A binder to this thioredoxin from Acidobacteriota faces a mixed surface, where nonpolar side chains on loops and short helices lie among histidines, charged groups and exposed backbone. Covering the nonpolar parts is favorable, but any polar group buried along the way needs a partner to replace the water it loses.

Target sequence: MNRTRTAALALPLLALVSAGLTAGPAPQRAPVPAATPQELASLLGSGTWVIMEFGGEHCIPCKHMQPVLQDLRDAVGAKAVIRNFWIQDHPDVAQRHKIMLMPTQVVFNPKGEEVFRHMGYFPPAEFHAALQKLGIL

Starting binder, 63 residues: DEELKKIGLELLDKYADKPVTEEQREKFVELFMMGIKKQNPESPEEAQANMEFQTKWFLTLIQ

Predicted complex (target, then binder):
Amino acid sequence: MNRTRTAALALPLLALVSAGLTAGPAPQRAPVPAATPQELASLLGSGTWVIMEFGGEHCIPCKHMQPVLQDLRDAVGAKAVIRNFWIQDHPDVAQRHKIMLMPTQVVFNPKGEEVFRHMGYFPPAEFHAALQKLGIL
Amino acid sequence: DEELKKIGLELLDKYADKPVTEEQREKFVELFMMGIKKQNPESPEEAQANMEFQTKWFLTLIQ
């Protein structure tokens, strides 16, 4: 009798049950939240790093970015806040940040200063390397 | 490159609600050609859908 199969099945079931029963702590695979203009303004200069993905909910390369952002959220932990910003909902804000292309990733330092920007789909290895150079990872 | 420019200008004409000045057309072409270089579509359907989404955003930037 193969006890390894029972242990493997228990492991996925435990993970699913734990993740599904709590509303408080988000699972590691929870969607990256979208910032409101008010949250964006509050985060800038708050003393934390901010990684903002300016994009669109229906933008295909922005959808391809979502697992990348989820993995980076795990990697940065408490050092940075990661958010989407839906530019179609707030075009004036996006224009003030000079967003030319969907998606665009902008990193703000703890003083609220933009220190890094990338336009378009951002490959995970390159994004990770950029965050390492900034001292976030 | 000349074929992509024509595709872009056709999309501009399709989505523009107001007359487009020559300066706006030149700015649009710059944005459109930059956007193509920054994409990595996985299919022709993704490429087409993205060109249409980006064109609508570019129109808000130039008008």

All structures and effects on binding described here come from computation, and none from experiment. Each mutant is compared with the reference, the best design up to that point, and every swap is in the binder.

## Mutant 1

The swaps L31I, Q54L and F58L are predicted to make the binder far inferior to the reference, here the starting design. In the reference, L31 rests on target M100 and F58 on target L101, while Q54 lies against target L101 and M102 and hydrogen-bonds to the M102 backbone. Leucine cannot make that side-chain bond. The mutant yields no reliable model of the complex, however, and the swaps cannot be judged separately.

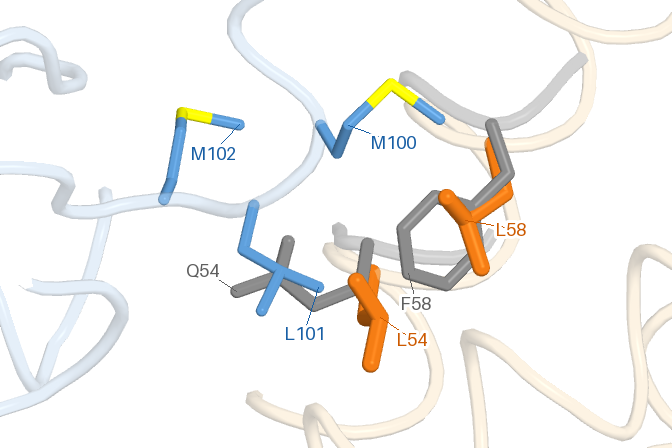
Q54L and F58L near target M100, L101 and M102, with old side chains gray, new ones orange and target residues blue. Throughout, dashed lines are the polar contacts of just the one model drawn; some don't hold up in repeat predictions, and the text doesn't count them.

## Mutant 2

Should the binder carry Q54E, its affinity is expected to fall. E54 only grazes target L101 and M102, and the backbone bond disappears. Nearby, binder W57 loses target Q95 and moves its hydrogen bond from the backbone of target I99 to that of M100. Glutamate matches glutamine in size but carries a charge and no donor, which probably suits this nonpolar loop poorly.

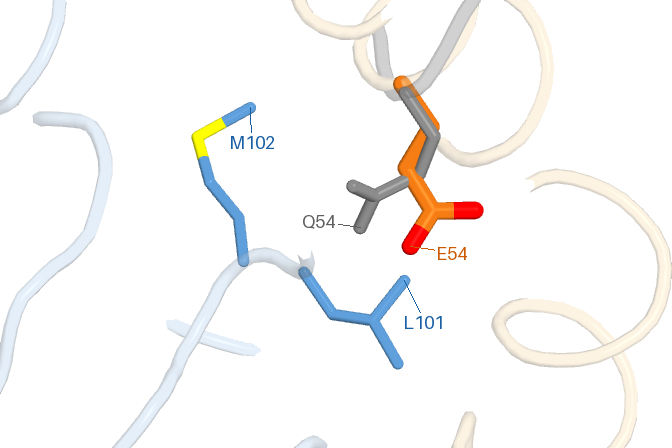
Q54E beside target L101 and M102.

## Mutant 3

According to the prediction, the L31Q, E42Q, Q54D mutant binds worse than the reference. Q31 still meets target M100, but Q42 retains little contact with target H64. D54 loses the backbone bond and just brushes target L101, which binder M34 and F58 also cease to pack against. This resembles the effect of glutamate at 54, although the other swaps may contribute.

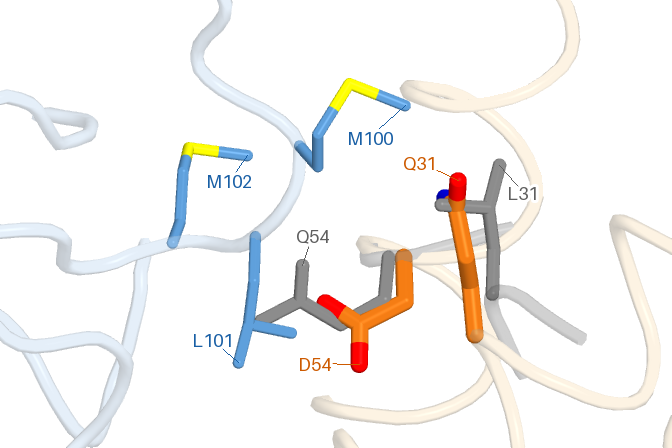
Q54D and L31Q with target M100, L101 and M102.

## Mutant 4

With G35A, A47F and F53A, the binder is modelled to hold the target far more tightly, and all three swaps enter the reference. A35, in the second helix, packs against target L101, which glycine hardly reached. In the third helix, F47 skims target I60, while A53 keeps only light contact with target H58 and M102, where the ring used to rest.

Binder L31 now also reaches target L101 and M119, and E46 forms a salt bridge with target K63, although K38 and N50 lose some packing. Removing a bulky ring may let the helices settle closer, and alanine favors helix more than glycine does, but no swap is isolated.

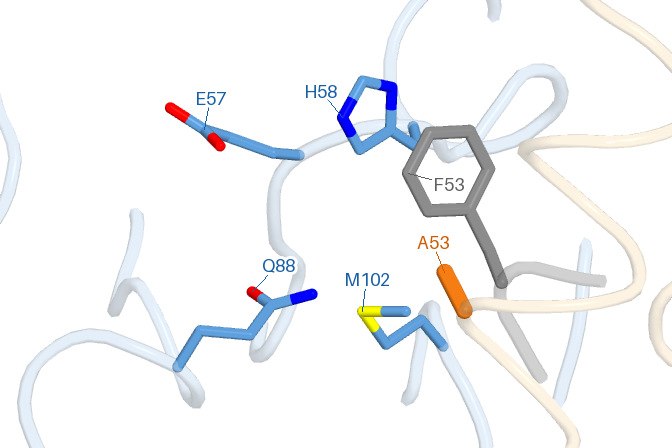
F53A among target E57, H58, Q88 and M102.

## Mutant 5

L31E, E46R and N50E make predicted binding much weaker. No dependable pose emerges, so any explanation rests on the old contacts. L31E would bring charge to target M100, L101 and M119, E46R would turn the salt bridge with target K63 into a repulsion, and N50E would add charge beside target H58 and I60.

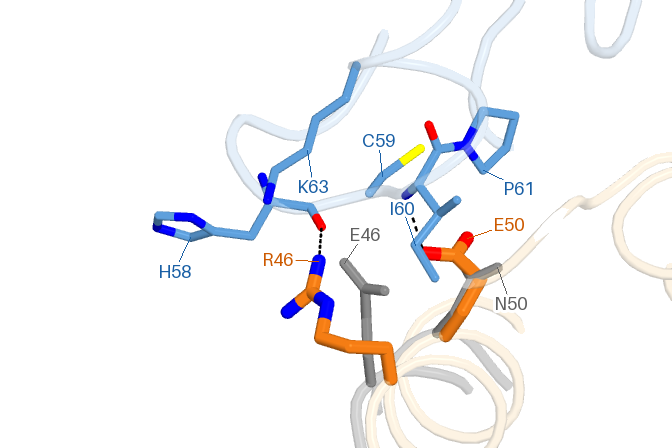
N50E and E46R near target H58, C59, I60, P61 and K63.

## Mutant 6

If the binder undergoes K5E, D13E and N40K, its complex is expected to form more readily, and this mutant becomes the reference. Positions 5 and 13, in the first helix, make no steady target contact, and loop residue 40 only grazes target I60 and H64 before and after. The gains appear elsewhere: binder P41 packs on target I60, E42 pairs with target K63, and N50 hydrogen-bonds to the target's I60 backbone. The effect seems indirect, perhaps through the shape of the loop.

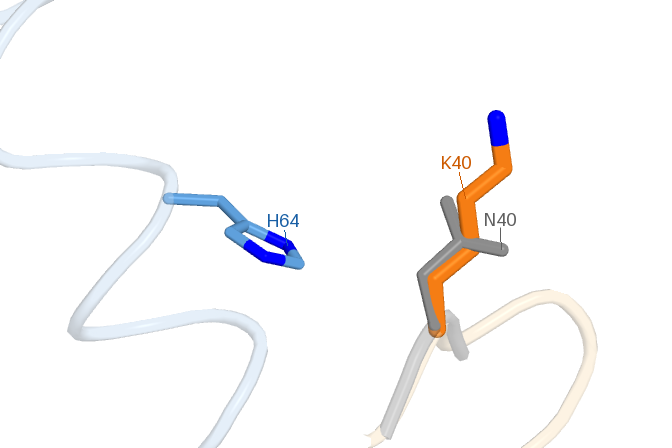
N40K beside target H64.

## Mutant 7

In predicted binding, E42Y, A49E and W57Y leave the binder far inferior to the reference. Y57 keeps the backbone bond to target I99 and the contact with I87, but exchanges target P91, A94 and Q95 for packing on I99 and M100. Y42 trades its salt bridge for packing on target I60, P61 and H64, and position 49 moves from target H58 to I60 as the whole pose shifts. The new contacts apparently fail to replace the broad indole and the charge pair.

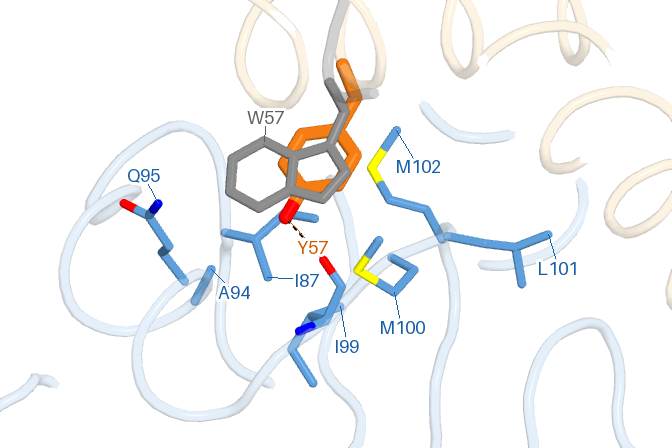
W57Y among target I87, A94, Q95 and I99 through M102.

## Mutant 8

Should the binder carry Q54W, its computed affinity drops sharply. The model finds no convincing placement for the mutant. Glutamine fits against target M102 and bonds to its backbone, and a rigid indole is probably too bulky to do either in that space.

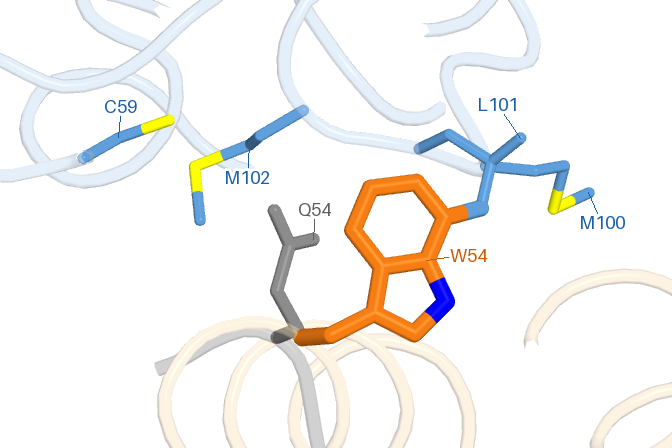
Q54W near target C59, M100, L101 and M102.

## Mutant 9

According to the prediction, the F47L mutant binds about as well as the reference, which is retained. Either side chain only brushes target I60, and binder P41 loses its packing on that residue at no evident cost. Position 47 appears peripheral, with no need for an aromatic ring.

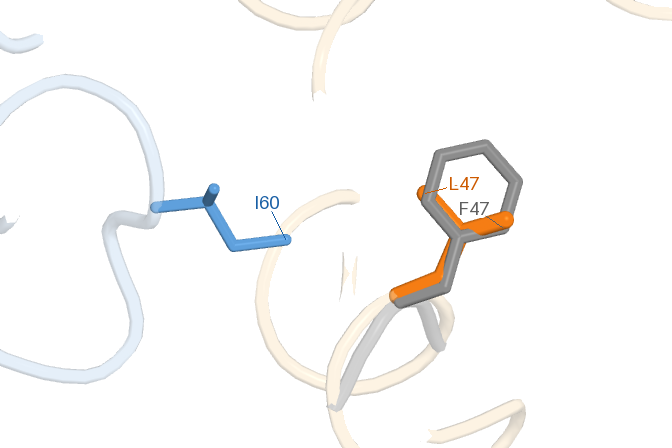
F47L beside target I60.

## Mutant 10

With A35I, E42R and A49G, the binder is predicted to hold the target much more loosely. I35 packs on target L101, but G49 loses target H58, and both E42 and E46 salt bridges to target K63 vanish. Arginine near that lysine is a plausible cause, as are a β-branched residue and a glycine placed in helices.

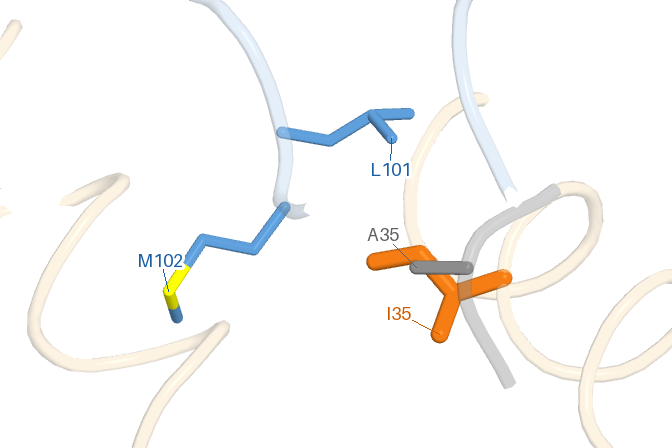
A35I beside target L101 and M102.

## Mutant 11

W57R makes modelled binding far weaker. Tryptophan spans target I87, P91, A94 and Q95 and bonds to the I99 backbone, whereas the mutant has no trustworthy pose. Arginine can donate hydrogen bonds too, so the likelier problems are its charge and the missing ring surface.

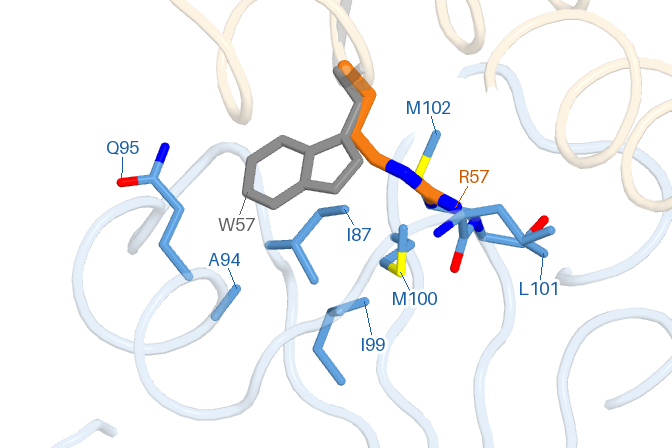
W57R, laid onto the earlier design's pose, with target I87, A94, Q95 and I99 through M102.

## Mutant 12

If the binder undergoes P41V, its complex is predicted to form less readily. Valine scarcely reaches target I60. Binder E42 also loses its salt bridge, and N50 loses both target H58 and its bond to the I60 backbone. Since mutant 9 tolerates losing the P41 contact, proline probably matters more for restraining the loop and positioning these neighbors.

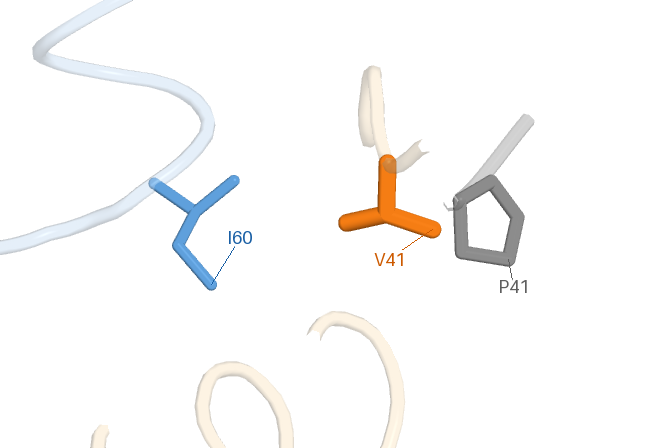
P41V beside target I60, with the old binder laid onto the new pose.

## Mutant 13

For binding the target, K40G, E42Q and L61F are computed to be inferior to the reference. G40 lies lightly against target Y121, and neutral Q42 meets target I60 instead of pairing with K63. F61 keeps target M100 but loses Q95. Binder K38 gains contacts with target M119 and Y121, which seemingly do not offset the lost salt bridge and the withdrawal of L31 from target L101 and M119.

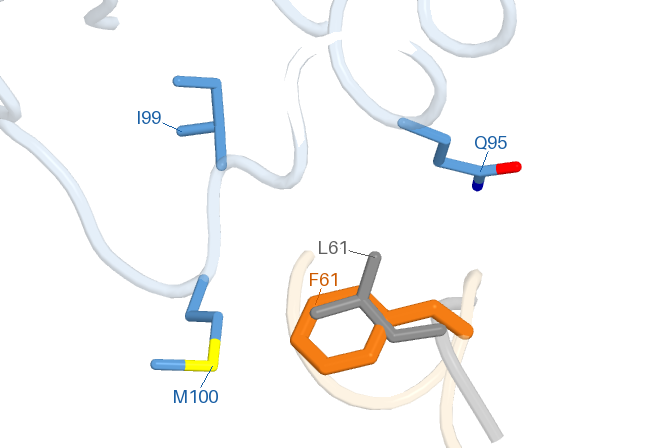
L61F near target Q95, I99 and M100.

## Mutant 14

Should the binder carry K27M, E42D and F47L, its affinity is expected to hold roughly steady, and the reference stands. M27 rests on target M100 as lysine did, L47 still skims target I60, and D42 preserves the salt bridge with target K63. Charge thus seems to matter more than length at 42.

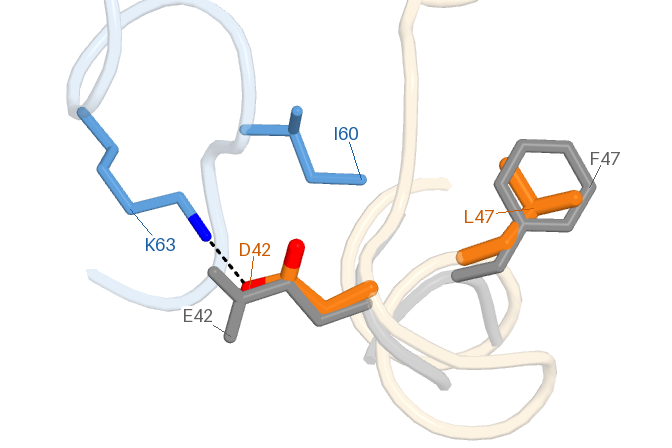
E42D and F47L with target I60 and K63.

## Mutant 15

According to the prediction, the F47L, A49E, N50L mutant binds far worse than the reference. L47 and L50 make no steady target contact, so the bond from N50 to the target's I60 backbone is gone. E49 moves from target H58 to I60 and the pose shifts, as in mutant 7. Because F47L alone is neutral, suspicion falls on the other two swaps.

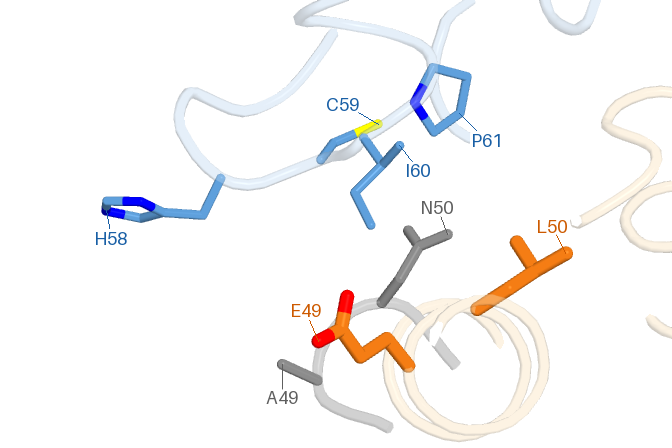
N50L and A49E near target H58, C59, I60 and P61.

## Mutant 16

With P41M, A49S and T60L, the modelled complex is much looser. M41 leaves target I60 and S49 leaves target H58. Binder L60 packs on target P91 and Q95 but lacks the hydrogen bonds that threonine made to Q95, and L31 again loses target L101 and M119. With several anchors disturbed together, the cause cannot be narrowed to one swap.

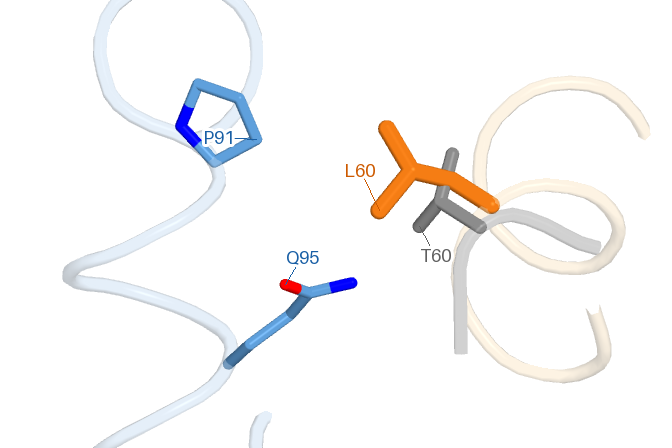
T60L beside target P91 and Q95.

## Mutant 17

K38G makes predicted binding stronger, and the swap joins the reference. Neither residue contacts the target steadily at this loop position. Binder Q39 moves from target I60 to Y121, while P41 loses target I60 and N50 loses target H58. These contacts do not clearly explain the gain, though glycine may permit a more comfortable turn.

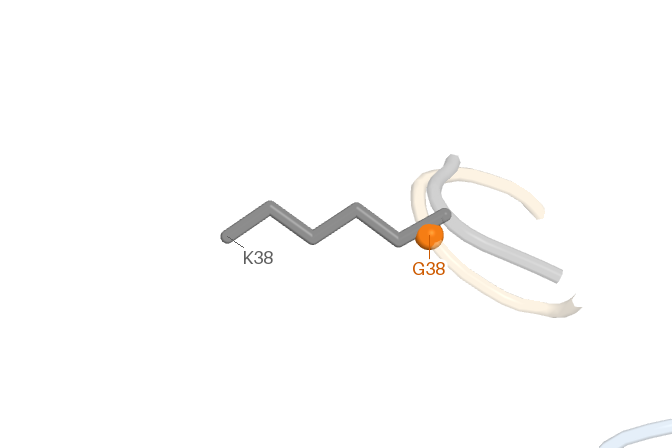
K38G, with no target residue close enough to be drawn.

## The resulting binder

The best design overall is mutant 17, which carries K5E, D13E, G35A, K38G, N40K, A47F and F53A. It has a confidently modelled interface and is predicted to bind far better than the starting design.

Final sequence: DEELEKIGLELLEKYADKPVTEEQREKFVELFMMAIKGQKPESPEEFQANMEAQTKWFLTLIQ

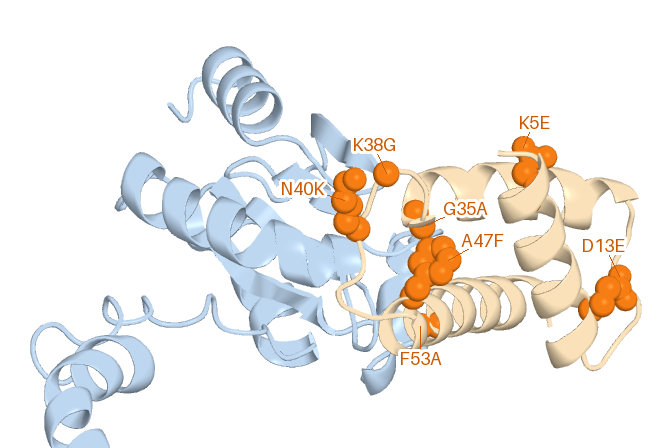
The whole final complex, with the target pale blue, the binder pale orange and side chains that differ from the start as orange spheres.

The predictions favor nonpolar residues at binder positions 31, 34, 35 and 61 to cover target M100, L101 and M119, and tryptophan at 57 to span target I87, P91, A94 and Q95. Binder N50, Q54 and W57 bond to the target backbone at I60, M102 and I99, respectively. Around them, the favored design has alanines at 49 and 53 against target H58, acids at 42 and 46 facing target K63, Q39 bonding to target H64, and T60 bonding to target Q95. Its loop does best with glycine at 38 and proline at 41, while 47 accepts leucine or phenylalanine.

Single swaps argue against an acid or a bulky ring at 54, arginine at 57 and valine at 41. Combined swaps suggest, less firmly, avoiding positive charge opposite target K63, larger side chains at 49, and nonpolar replacements for the hydrogen-bonding residues at 50 and 60.